The target is a DUF7832 domain-containing protein from Neisseriaceae. Its binding site spans several helices and adjoining loops, where nonpolar side chains lie among small polar and acidic ones.

Target sequence: MHYDHISFHLDNYPQDLAPQQAAHHIGYYYAWAVSQNLHSEAASRLPTFHLLKNGYISGTTFVLSELGGGIDETCFNELGNRFTQYYYEDEDEGYGHFINDYFQALDLDSESGFYRTADAPEIQQKLNIVFQAAFEKWRNSLQ

Starting binder sequence: RFRSRMTRRVFIREEPDGGLVLVVEVELEYELSSGTVRTVSFELEIPLSGMSEEDVEELIRRLAERSQ

Modelled complex:
């Protein structure tokens, strides 16, 4: 079972956009998780893992080339899975925490802008701040 | 039940400045909720600057092993 996968987003996808853009949000999240050592031991043994950790490739490139286009429980350690299950959870009446933070951080006001966000280091840095704040808030609430 | 299959092909391309890039050619086959199967294709680029030829060959071999 996947938390997210590029193919979940390709039904009704804008035909003017390259398919890999549907995975940018997935890539941004996973690259942040790796930066916080929330990744699994299995992921750390993948051929390009150190390229991701050292910033030579984006999370999108890693997810699409090494993780089959998505993230699931095998991609994270125990702590990473606990947070991802909380953060990626959809709400019955709306988006979950991750999507809401993503929209707010990137000042998106519609679904049309969601897939048009670039895959760029400066966006990753901006999102890392947001994801980290959510993670620390969640960890503090466990006490 | 979700079903998808990703096939990868890799090769090296020399850039005009002499730098090497690993090109990962991806074909993604996936099933819609209707049962219809669709295929999309795209290309990823991984810069190889600073890697030894032996490390690059090992990386290519490892990535290609999943393309069966």
């Amino acid at each position: 079972m996947h938390y997210d996968h590029i193919s979940f987003h390709l039904d009704n996808y804008p035909q003017d956009l390259a398919p890999q853009q549907a995975a940018h949000h997935i890539g941004y999240y996973y690259a942040w998780a790796v930066s916080q050592n929330l990744h699994s031991e299995a992921a750390s043994r993948l051929p390009t893992f150190h390229l991701l950790k050292n910033g030579y490739i984006s999370g999108t490139t890693f997810v699409l080339s090494e993780l089959g286009g998505g993230i699931d429980e095998t991609c994270f350690n125990e702590l990473g899975n606990r947070f991802t299950q909380y953060y990626y959870e959809d709400e019955d009446e709306g988006y979950g925490h991750f999507i809401n933070d993503y929209f707010q951080a990137l000042d998106l006001d519609s679904e049309s802008g969601f897939y048009r966000t670039a895959d760029a280091p400066e966006i990753q840095q901006k999102l890392n701040i947001v994801f980290q704040a959510a993670f620390e808030k969640w960890r503090n609430s466990l006490q | 039940r979700f079903r998808s299959r990703m096939t990868r092909r890799v090769f090296i391309r020399e850039e005009p400045d002499g730098g090497l890039v690993l090109v990962v050619e991806v074909e993604l086959e996936y099933e819609l909720s209707s049962g219809t199967v669709r295929t999309v294709s795209f290309e990823l680029e991984i810069p190889l600057s600073g890697m030894s030829e032996e490390d690059v060959e090992e990386l290519i071999r490892r990535l290609a092993e999943r393309s069966q």

The 68-residue minibinder meets this surface mainly with three strands and a helix. Each mutant is compared with the parent, the best design so far, which stays unchanged unless a replacement is stated. All structures and effects on binding are a prediction model's estimates, presumably reasonable but not measured.

The edit L44A shortens a leucine on the binder's third strand that rests against target Thr61, Leu64 and Ser65. With L44A, predicted binding comes out weaker than for the parent. Alanine keeps the same neighbors, but its methyl group probably fills the space between them less well.

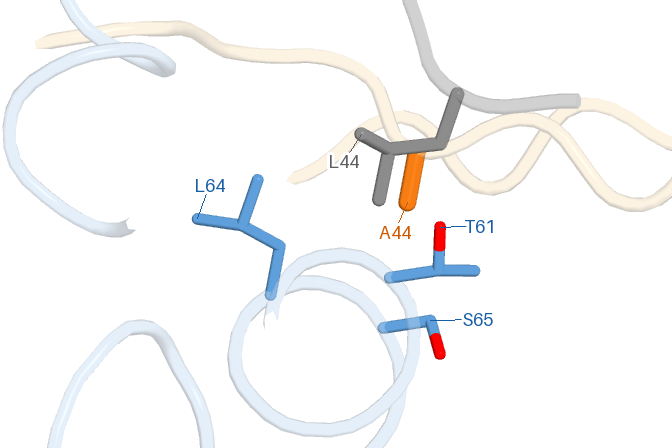
L44A is shown with the old side chain in gray, the new one in orange, and target Thr61, Leu64 and Ser65 in blue. The close-ups each come from a single predicted structure, whose polar contacts are dashed; only those that persist from model to model count as bonds in the text.

On the binder's helix, L59R replaces a leucine lying against target Pro47 and Thr48. This mutant's affinity is estimated to be lower than the parent's. Arginine leaves both residues and hydrogen-bonds to target His50, which apparently does not repay the loss of leucine's nonpolar fit.

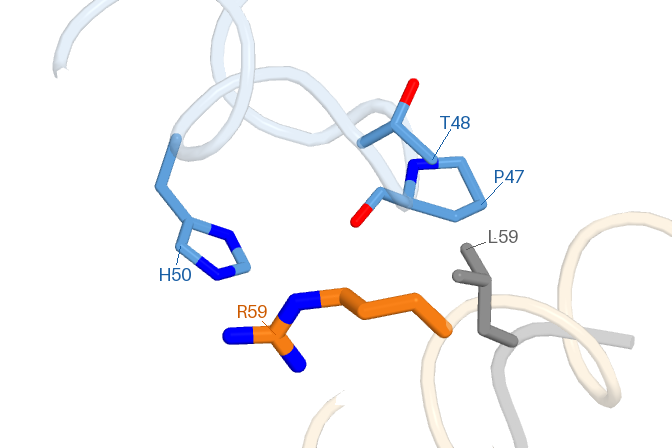
L59R is shown with target Pro47, Thr48 and His50.

D55L changes an aspartate on the same helix that has no steady contact with the target. Against the parent, D55L is predicted to win on binding, and it is carried forward. Leucine only grazes target His50, while binder Val10 and Val24 gain contact with target Ser65. Removing the charge may help the binder settle differently, since the direct contact explains little.

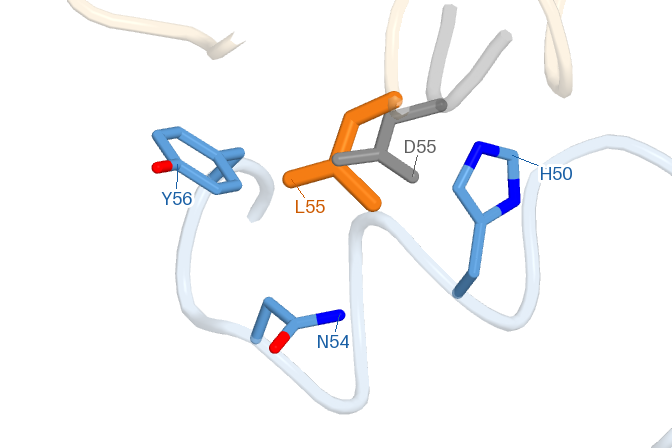
D55L is shown with target His50, Asn54 and Tyr56, the old binder laid onto the new pose.

V40Y enlarges a third-strand valine that touches target Pro19. The mutant behaves in the model as a binder equivalent to the parent. Tyrosine also reaches target Ala18 and hydrogen-bonds to Gln20, but binder Phe42 and Leu44 lose contacts in that same patch, so gains and losses may cancel.

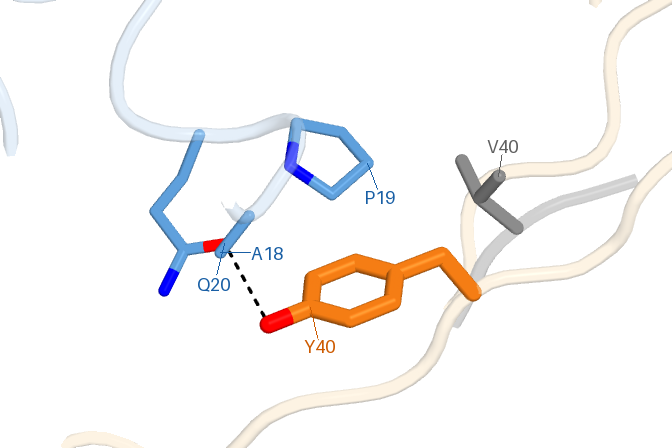
V40Y is shown with target Ala18, Pro19 and Gln20.

In a binder loop, S4A removes a hydroxyl that hydrogen-bonds to target Ser7. With S4A, computed binding comes out about equal to the parent's. Alanine merely brushes target His5 and Ser7, suggesting that the bond is worth little, perhaps because water can replace it.

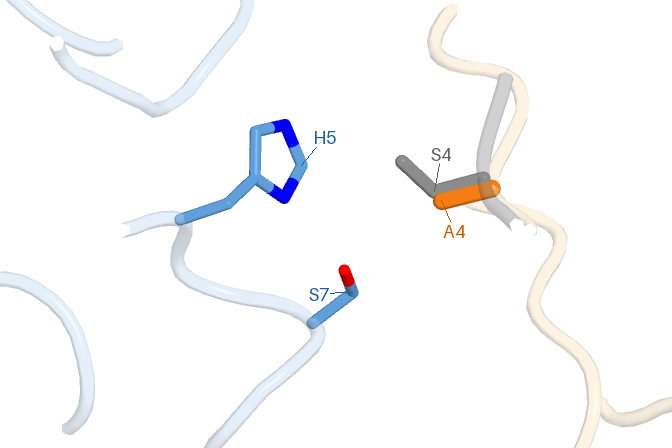
S4A is shown with target His5 and Ser7.

R66T replaces an arginine of the binder's helix that lies on target Pro47 and forms a salt bridge with target Glu66. The estimated affinity falls below the parent's. Threonine makes no lasting target contact, and the loss of both reach and charge pairing is the likely cost.

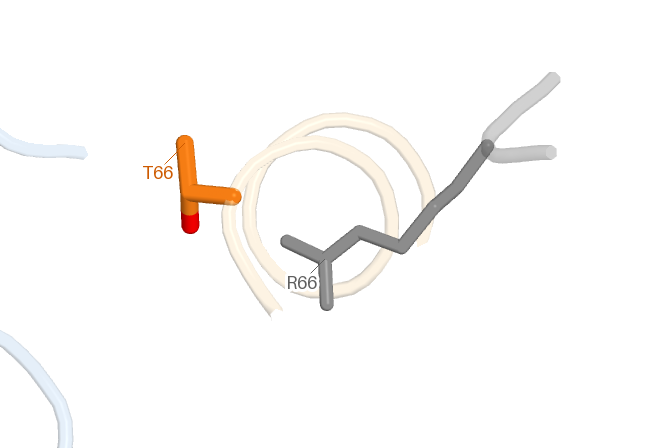
R66T is shown with the old binder laid onto the new pose and no target residue near enough to draw.

L59F puts an aromatic ring in place of binder Leu59, which in this parent touches target Thr48 and Leu51. Against the parent, L59F is expected to lose on binding. Phenylalanine keeps both partners and adds target Pro47, so the contacts alone do not explain the result. Together with L59R, it suggests that leucine's size and shape suit this position.

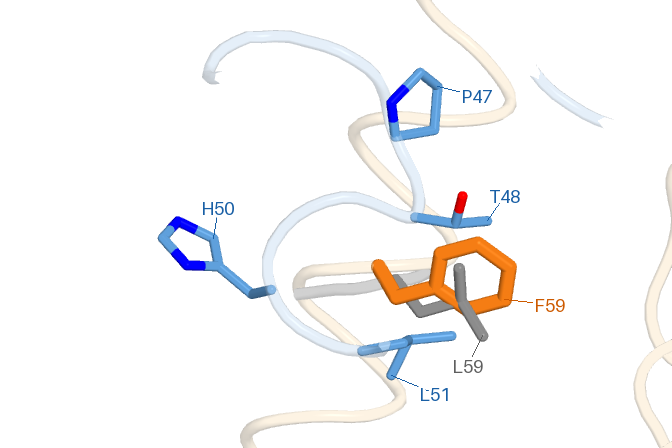
L59F is shown with target Pro47, Thr48, His50 and Leu51.

S52P alters a binder loop serine that has no consistent partner on the target. The mutant is modelled as an improved binder and becomes the parent. Proline settles against target Tyr56, binder Leu55 meets target Leu51 and Asn54, and binder Glu58 hydrogen-bonds to target His50. Proline packs well on aromatic rings and restricts the backbone, and either property may help here.

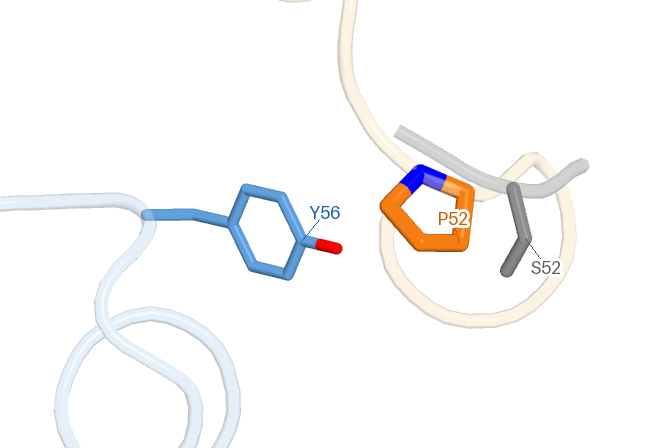
S52P is shown with target Tyr56.

On the second strand, L32S replaces a leucine that leans on target Asp11. With L32S, predicted binding is about level with the parent's. Serine scarcely reaches the aspartate, but a nonpolar contact with a charged residue probably offers little to lose.

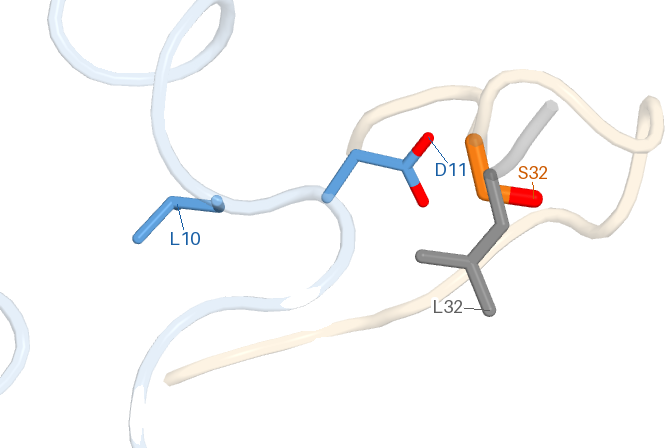
L32S is shown with target Leu10 and Asp11.

The next mutant combines M6Y, L22V and L32S. Binder Met6, on the first strand, covers target Leu64, Gly68 and Gly69; on the second, Leu22 grazes target Thr48 and Leu32 touches target Asp11. Affinity is estimated to be close to the parent's. Tyrosine rests on target Gly68 and hydrogen-bonds to the backbone of Leu64 and Ser65, while the valine loses contact and the serine retains little. Since L32S alone is neutral, the other two edits may be neutral too, or may offset each other.

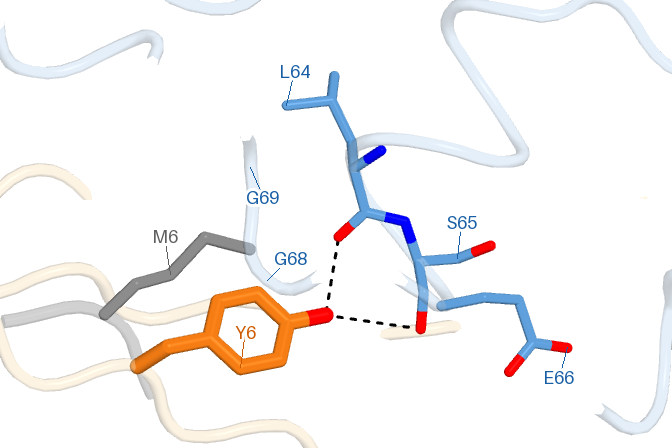
M6Y is shown with target Leu64, Ser65, Glu66, Gly68 and Gly69.

Y30M exchanges a second-strand tyrosine, which sits against target Leu10, for methionine. Against the parent, Y30M is predicted to lose on binding. Methionine turns to target His5, Ile6 and Ser7, and binder Met6 loses target Leu64 and Gly69. The rigid ring may hold this part of the sheet in place better than a flexible chain does.

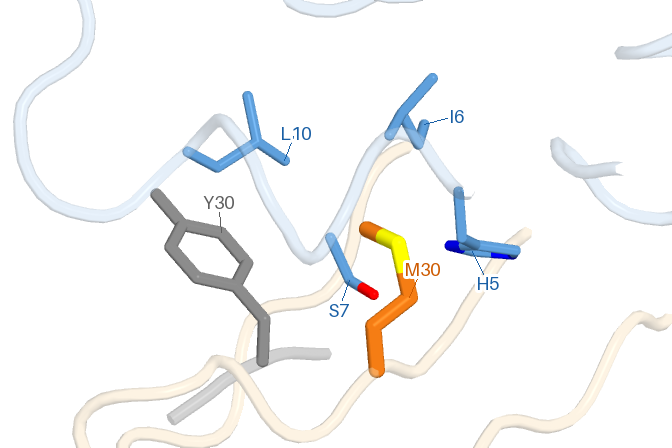
Y30M is shown with target His5, Ile6, Ser7 and Leu10.

L22K places a charge at binder Leu22, which only skims target Thr48. The mutant behaves in the model as a severely compromised binder. Lysine contacts target Thr48 and forms a salt bridge with Glu66, yet the binder's strands lose contacts with target Thr61, Leu64 and Ser65. The leucine may support the binder's own packing, and partly burying a charge can cost more than a salt bridge returns.

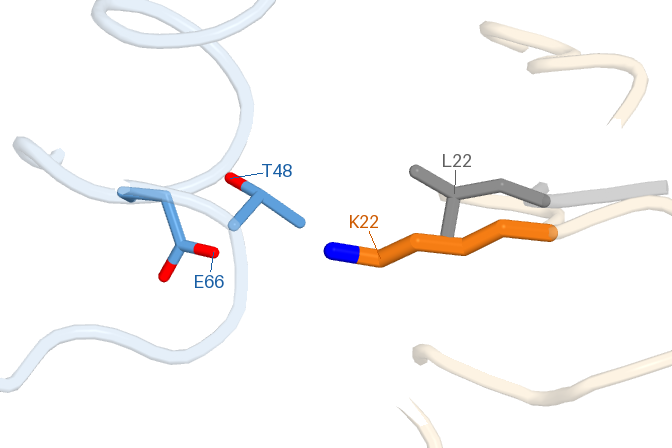
L22K is shown with target Thr48 and Glu66.

M6Y now comes with V24T and M51V. Binder Met6 covers target Leu64, Gly68 and Gly69, second-strand Val24 touches target Ser65, and binder loop residue Met51 meets target Leu51 and Tyr56. With these edits, computed binding comes out stronger than for the parent, and all three are carried forward. Tyrosine keeps methionine's partners, adds target Ile6 and hydrogen-bonds to the Leu64 backbone. Threonine hydrogen-bonds to target Ser65, and valine retains target Tyr56. Adding polar bonds while preserving packing plausibly helps, but no single edit can be credited.

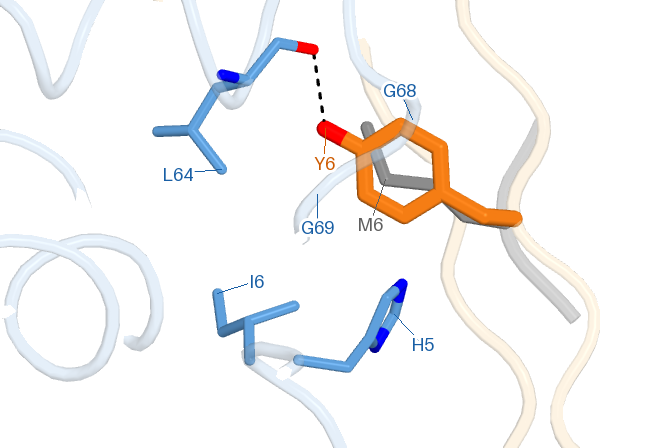
M6Y is shown with target His5, Ile6, Leu64, Gly68 and Gly69.

L32I swaps the binder leucine beside target Asp11 for its isomer. The estimated affinity stays close to the parent's. Isoleucine makes the same contact, and, as with serine, the position appears tolerant.

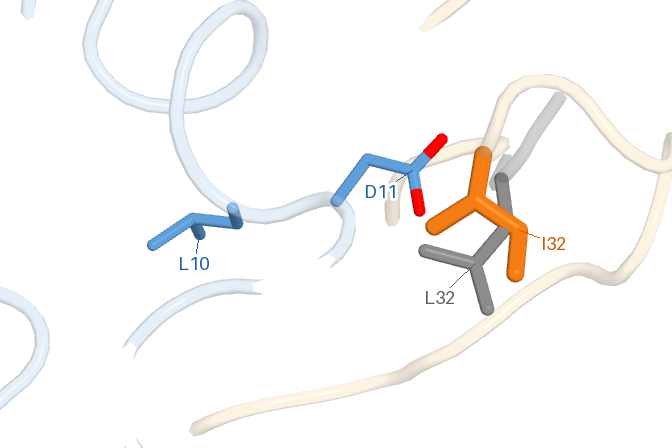
L32I is shown with target Leu10 and Asp11.

Another mutant joins Y6V, V40I and V51I. Binder Tyr6 spans target Ile6, Leu64, Gly68 and Gly69, while binder Val40 and Val51 touch target Pro19 and Tyr56, respectively. Against the parent, the combination is expected to lose heavily on binding. Both isoleucines keep the old contacts, and binder Ile51 adds target Leu51, but binder Val6 reaches only target Gly68. The hydrogen bonds from binder positions 6 and 24 disappear. Losing tyrosine is a plausible cause, though it is not isolated.

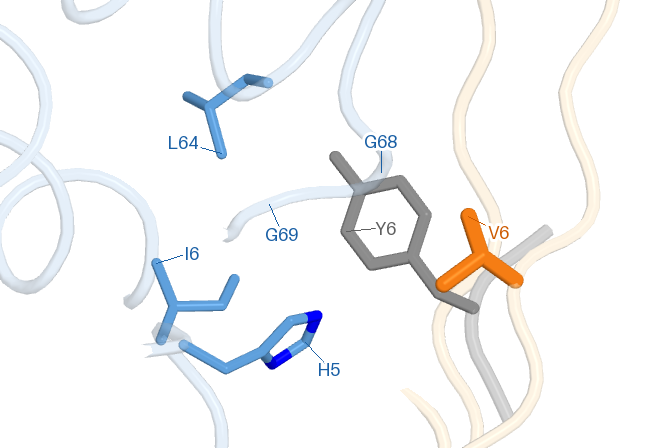
Y6V is shown with target His5, Ile6, Leu64, Gly68 and Gly69.

L32K, F42L and L48Y are made together. Binder Leu32 touches target Asp11, third-strand Phe42 sits among target Ile6, Pro19, Gln20 and Leu64, and binder loop residue Leu48 brushes target Leu51. The mutant is modelled as a far weaker binder than the parent. Lysine stays beside target Asp11 without a salt bridge, the new leucine misses target Ile6, and tyrosine finds no steady partner. An underfilled space at binder position 42 may be responsible, although the other edits could contribute.

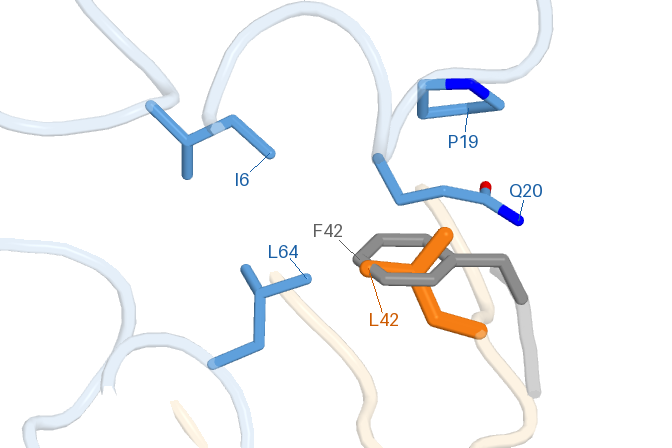
F42L is shown with target Ile6, Pro19, Gln20 and Leu64.

Y6A is combined with I46F and V51M. Binder Tyr6 covers the patch around target Leu64, third-strand Ile46 touches target Thr61, and binder Val51 meets target Tyr56. With these edits, predicted binding comes out far weaker than for the parent. Phenylalanine adds target Ile57 and methionine regains target Leu51, but alanine hardly reaches target Gly68, and binder positions 6 and 24 again lose their hydrogen bonds. The resemblance to the Y6V mutant points toward the tyrosine without proving its role.

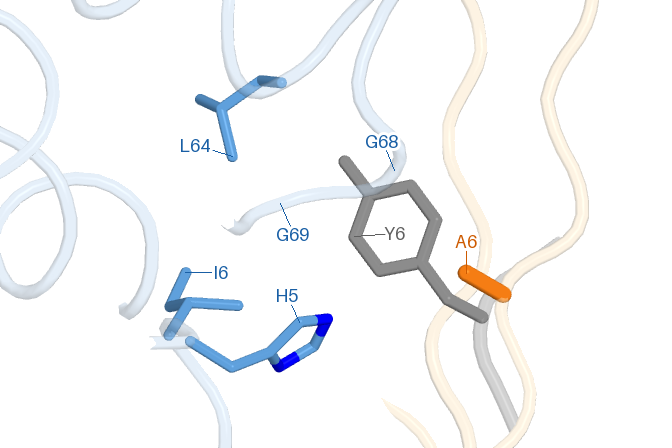
Y6A is shown with target His5, Ile6, Leu64, Gly68 and Gly69.

The best design overall carries M6Y, V24T, M51V, S52P and D55L. It is predicted to bind far better than the starting design, and its interface is modelled with confidence.

Final binder sequence: RFRSRYTRRVFIREEPDGGLVLVTEVELEYELSSGTVRTVSFELEIPLSGVPEELVEELIRRLAERSQ

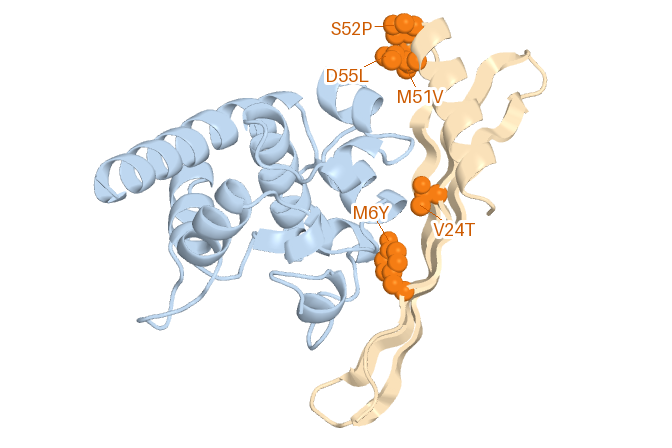
The final complex is shown with the target in pale blue, the binder in pale orange, and side chains that differ from the start as orange spheres.

Against this target, the predictions favor a sheet with substantial side chains at binder Tyr30, Phe42 and Leu44. They also favor, as a set, binder Tyr6 and Thr24 hydrogen-bonding to target Leu64 and Ser65, with binder Val51 beside target Tyr56. That target ring is also met by binder Pro52 and Leu55, each preferred to the polar residue it replaces. Along the binder's helix, the preference is for leucine at 59, against target Pro47 and Thr48, and a long, positive side chain at 66, paired with target Glu66.

Binder positions 4, 32 and 40 tolerate the single edits tried. The predictions disfavor lysine at binder position 22, arginine or phenylalanine at 59, smaller replacements at 30, 44 or 66, and the combinations that shrink 6 or 42. They tend to reward a new hydrogen bond or salt bridge only when the surrounding packing survives.